Side-chain replacements in a minibinder against a DUF294 domain-containing protein

The target is a DUF294 domain-containing protein from Insolitispirillum peregrinum, possibly a single domain of it. Its site consists of helical surfaces and an adjoining loop, against which a 67-residue minibinder lays two helices and its N-terminal segment.

Target sequence: MSNRNPSLDGLMRNYGWAVHDFQRLANSVSLLVASLETFDDLVAPNFYTDVDTLVNLRPTSPAARRLLDEMSDEDRLTLRKLKKTRDDLMYRFFLDNKINADASAVPSAVLEKLGTAQREIDAGNAVLNRLYQALAAQV

Starting binder sequence: LVRKRERKKGETREDILKIIKKLEKKIEYYTELYEETPAGDTITKEIAELVIRFAVKAYKEELEALQ

All structures and binding outcomes here come from prediction, not measurement. Each variant is made from, and compared with, the working design, meaning the best design up to that point.

As far as binding the target goes, L33N is predicted to be detrimental. Leu33, on the binder's first helix, only grazes target Leu31, and the variant has no reliable modeled placement. So small a contact explains little, though asparagine suits a helix less well than leucine does.

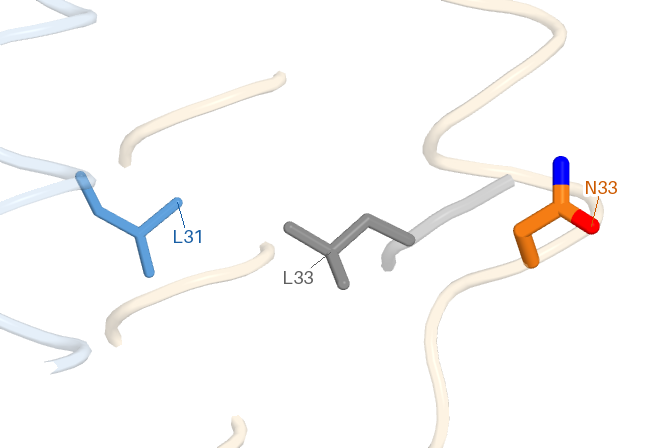
L33N laid onto the earlier design's pose near target Leu31, with the old side chain gray, the new one orange and target residues blue. Here and below, any dashes link polar atoms that lie close in one sampled model; a bond that most other predictions lack is treated as absent in the text.

With Y30E in place, predicted binding falls. Binder Tyr30, also on the first helix, rests against target Leu31, Ala34 and Pro45. The variant cannot be positioned with confidence, but a charged glutamate is presumably a poor substitute for an aromatic ring on this nonpolar patch.

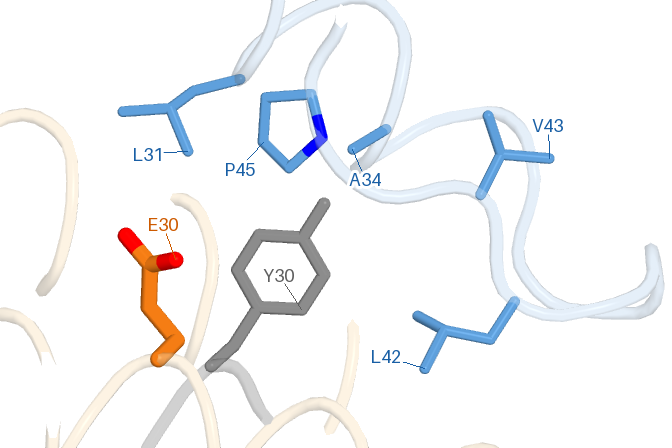
Y30E laid onto the earlier pose, with target Leu31, Ala34, Leu42 and Pro45.

Carrying K22R and Y30N, the binder is expected to bind less well than the working design. Lys22 of the first helix forms a salt bridge with target Asp41, which arginine could in principle keep, whereas asparagine gives up the ring of Tyr30. No dependable pose emerges. The missing ring is a plausible cause, given Y30E, but the two replacements cannot be separated.

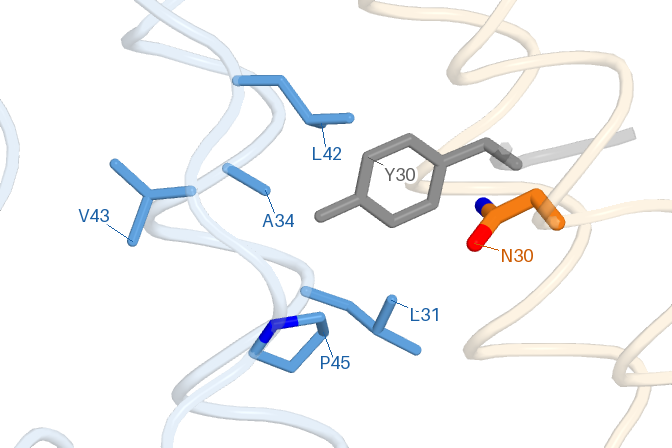
Y30N laid onto the earlier pose, with target Leu31, Ala34, Leu42 and Pro45.

The modeling suggests that L50E loosens binding to the target. Leu50, on the binder's second helix, lies against target Tyr132 and Leu135. The variant's placement is uncertain, but burying a carboxylate between these hydrophobic side chains would probably be costly.

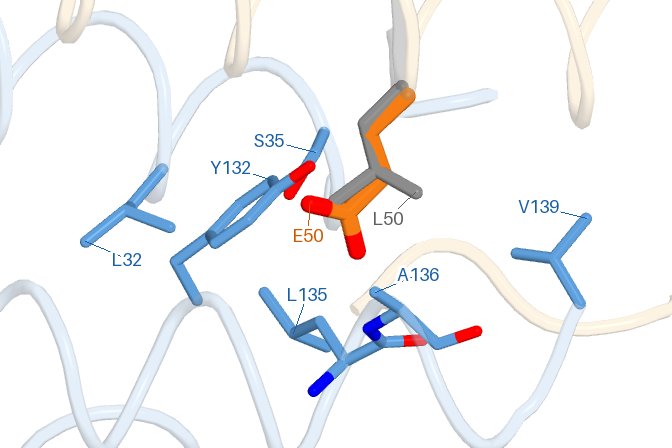
L50E laid onto the earlier pose, with target Ser35, Tyr132 and Leu135.

The computed verdict on I19Y is roughly unchanged binding. Ile19 of the first helix contacts Phe39 in the target's loop. Tyrosine might offer similar nonpolar contact, but no trustworthy pose is available to show it. The replacement is not adopted.

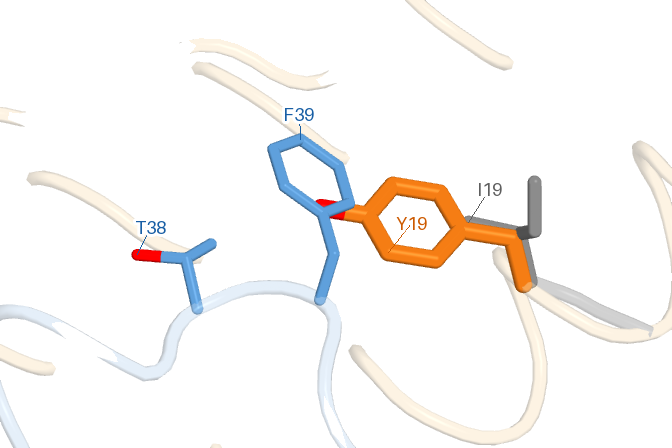
I19Y laid onto the earlier pose, with target Thr38 and Phe39.

For predicted binding, L50Q is detrimental. Glutamine brings a neutral amide to the place where binder Leu50 meets target Tyr132 and Leu135, and the resulting pose is unreliable. Since both glutamate and glutamine fall short, the difficulty appears to go beyond charge to the loss of leucine's hydrophobic packing.

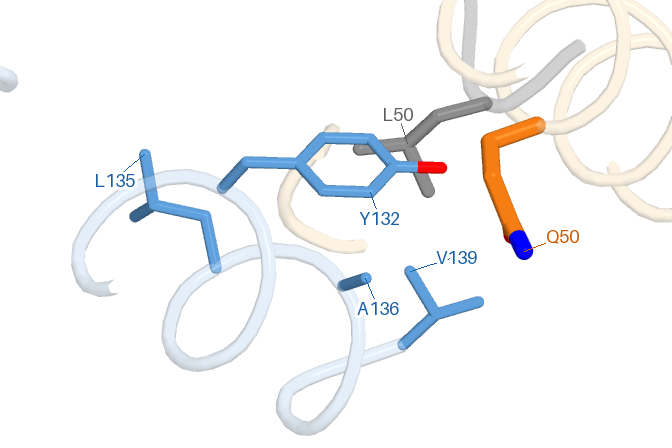
L50Q with target Tyr132, Leu135, Ala136 and Val139.

With D41Y and A55N in place, modeled binding falls. Binder Asp41, in the loop between the helices, is just within reach of target Arg24, and Ala55 of the second helix brushes target Thr38. The variant, which lacks a confident placement, removes a negative charge near an arginine and puts a polar group into a helix. Either could be responsible.

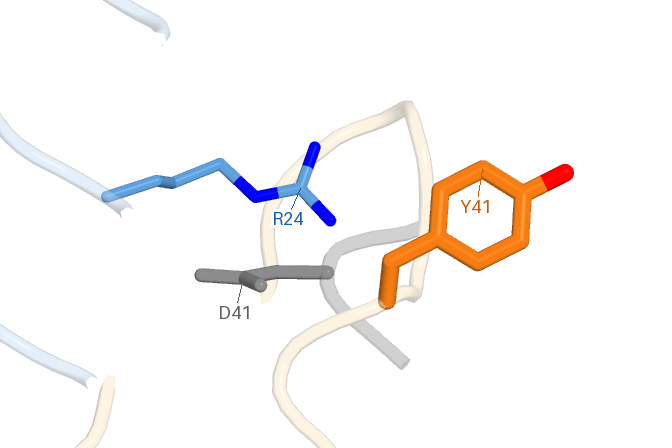
D41Y laid onto the earlier pose, with target Arg24.

Carrying E46S, the binder improves on the working design in predicted binding. Position 46, early in the second helix, touches target Tyr132 both as glutamate and as serine, while binder Tyr30 loses its contact with target Pro45. These contacts do not explain the gain, although shedding a charge beside the aromatic ring may help. This variant becomes the working design.

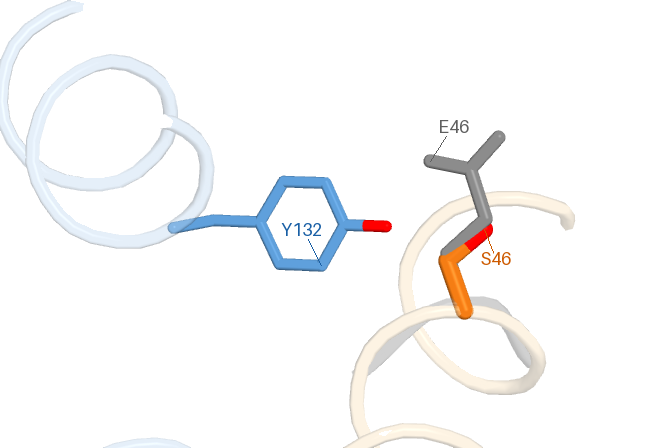
E46S with target Tyr132.

The model suggests that V51T, added to this working design, loosens binding. Val51 of the second helix sits against target Ala34 and Ser35. Threonine has nearly the same shape but exchanges a methyl for a hydroxyl. The pose is doubtful, yet the close match in size suggests that this position needs a nonpolar surface.

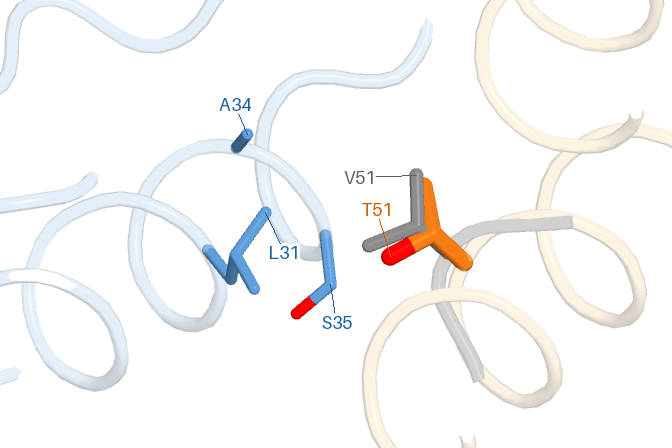
V51T with target Leu31, Ala34 and Ser35.

The predicted verdict on E62D is reduced binding. Glu62, late in the second helix, makes only marginal contact with target Phe39, and the variant has no secure pose. Aspartate keeps the charge, so its shorter reach or weaker helix-forming tendency may matter; the contacts offer no explanation.

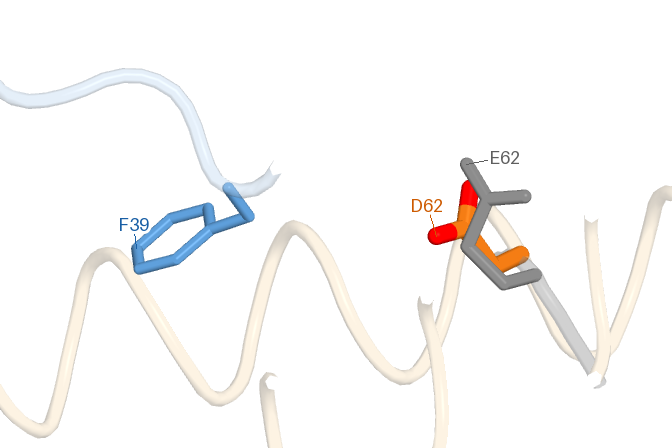
E62D with target Phe39.

Where binding is concerned, L50V is expected to be detrimental. Valine keeps binder position 50 hydrophobic, but it is shorter and branches next to the backbone. Although the variant's placement is unresolved, it may fail to reach target Tyr132 and Leu135 as leucine does. Together with the glutamate and glutamine variants, this suggests that both shape and hydrophobicity count.

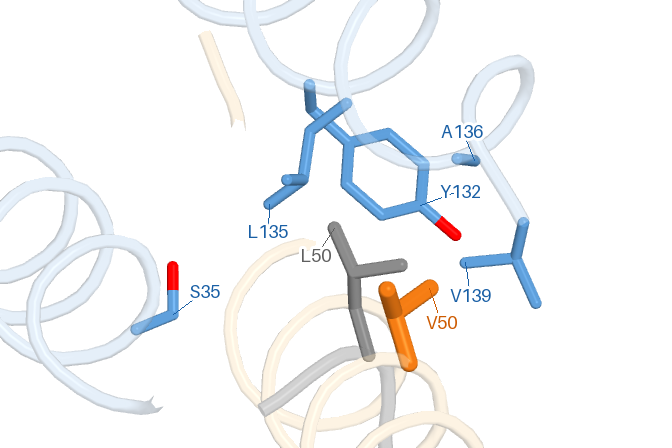
L50V with target Ser35, Tyr132, Leu135 and Ala136.

With L1G and K26G in place, computed binding falls. The binder's N-terminal Leu1 nestles among target Leu36, Arg66, Glu70 and Leu135, and Lys26 of the first helix donates a hydrogen bond to the backbone of target Glu37. Glycine removes both side chains and adds flexibility. No firm pose results, and the loss cannot be assigned to either position alone.

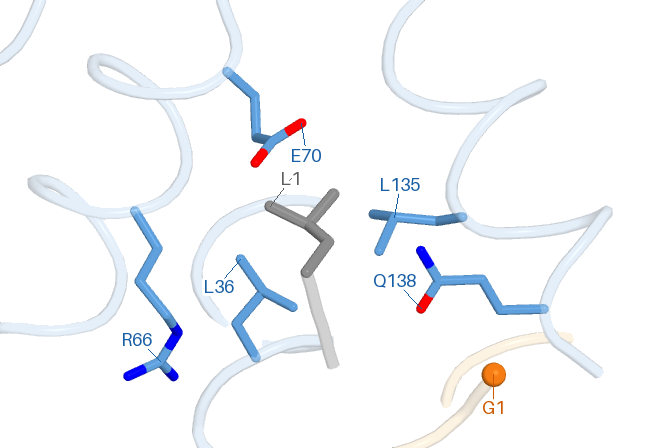
L1G laid onto the earlier pose, with target Leu36, Arg66, Glu70 and Leu135.

Carrying D41V, the binder is severely impaired in predicted binding. In the working design, binder Asp41 forms a salt bridge with target Arg24, which valine cannot do. The variant has no credible pose. Losing the charge pair is a likely cause, consistent with the earlier variant containing D41Y, though valine may also disturb the binder's loop.

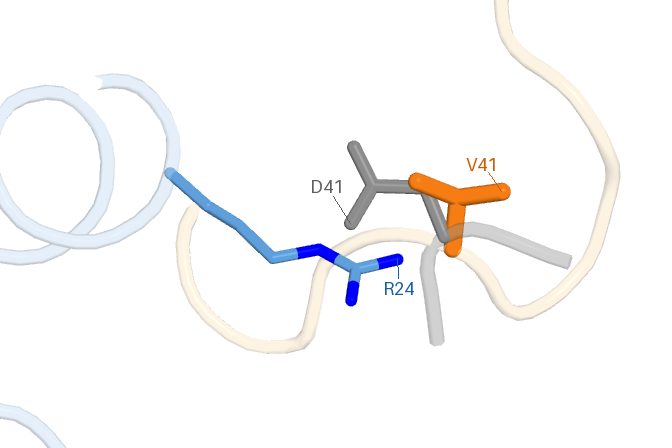
D41V laid onto the earlier pose, with target Arg24.

The modeled complex suggests that S46M and A55L together tighten binding greatly. Binder Met46 keeps the contact with target Tyr132, now through a longer, nonpolar side chain. Leu55 lightly touches target Thr38 and Leu42, where alanine had no steady contact. Elsewhere, binder Lys26 gains packing against target Leu42 and binder Asp41 against target Arg24, while binder Ile47 loses touch with target Tyr132. Added hydrophobic surface is a reasonable explanation, but neither replacement can be credited alone. Both are carried into the new working design.

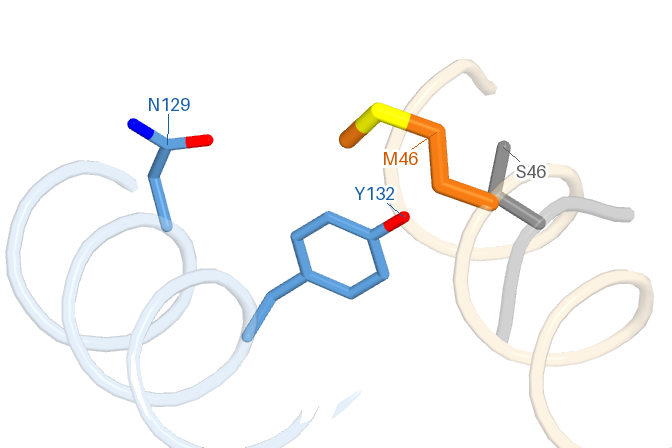
S46M with target Asn129 and Tyr132.

The verdict on L1I is reduced predicted binding. Binder Leu1 here contacts target Leu36, Arg66, Leu67, Glu70, Ala134 and Leu135. Isoleucine retains the backbone hydrogen bonds to target Arg66 and Gln138 but no longer packs against Leu36, Leu67 or Ala134. New contacts of binder Lys26 with target Thr38 and binder Thr44 with target Leu31 do not compensate. The two side chains are isomers, so leucine's more distant branch point seems to fit this pocket better.

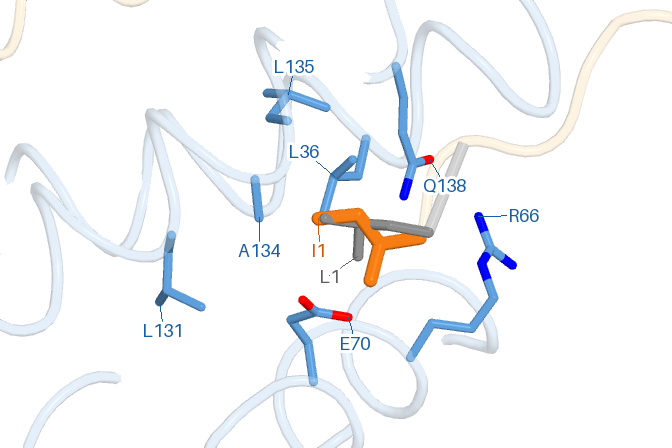
L1I with target Leu36, Arg66, Glu70, Ala134 and Leu135.

As far as binding the target goes, I47Y is predicted to be strongly beneficial. Ile47 of the second helix contacts target Leu31 and Leu32. Tyrosine keeps both, extends to target Ser28, Leu128 and Tyr132, and hydrogen bonds to the backbone of target Leu128 and Asn129. Binder Leu50, Val51 and Lys57 also gain contacts with target Ser35, Leu31 and Val139, respectively, although binder Asp41 loses its packing on target Arg24 while keeping the salt bridge. The ring appears to fill space between two target helices, with its hydroxyl anchored at the far end. The replacement is kept.

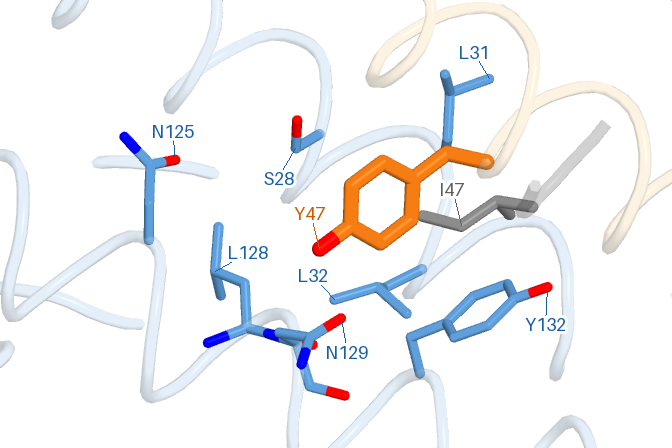
I47Y with target Ser28, Leu31, Leu32, Leu128, Asn129 and Tyr132.

This variant is the best design overall. It differs from the start by E46M, I47Y and A55L, is predicted to bind far better, and has a confidently modeled interface.

Final binder sequence: LVRKRERKKGETREDILKIIKKLEKKIEYYTELYEETPAGDTITKMYAELVIRFLVKAYKEELEALQ

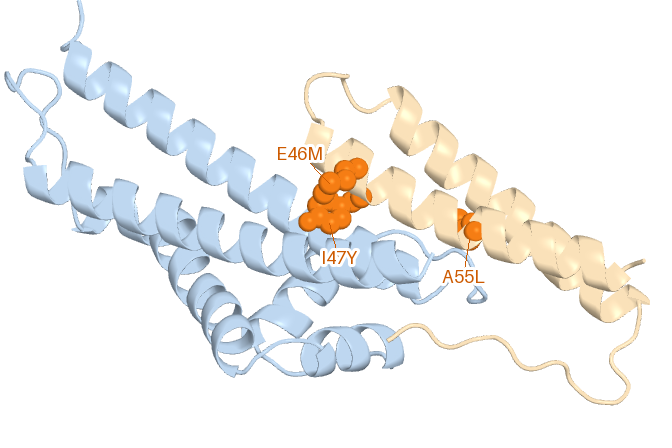
The final complex, with the target pale blue, the binder pale orange and the side chains that differ from the start as orange spheres.

The predictions favor a binder whose second helix presents a largely hydrophobic face to target Leu31, Leu32, Ser35, Tyr132 and Leu135. On the binder, position 47 is best served by tyrosine, which combines broad packing with hydrogen bonds to the target's backbone, position 50 by leucine, and position 51 by nonpolar valine. Methionine at 46 and leucine at 55 are favored as a pair. Around this core, the models favor Leu1 in the pocket by target Leu36 and Leu135, Tyr30 over target Leu31 and Ala34, and an aspartate at binder position 41 facing target Arg24. Binder Lys22 and Lys26 engage the target's loop, although neither is tested alone.

The predictions disfavor polar or charged replacements at binder positions 30, 50 and 51, side chains branched next to the backbone in place of Leu1 or Leu50, and loss of the partner for target Arg24. Even binder Leu33 and Glu62, with little target contact, appear better left in place than changed to asparagine and aspartate.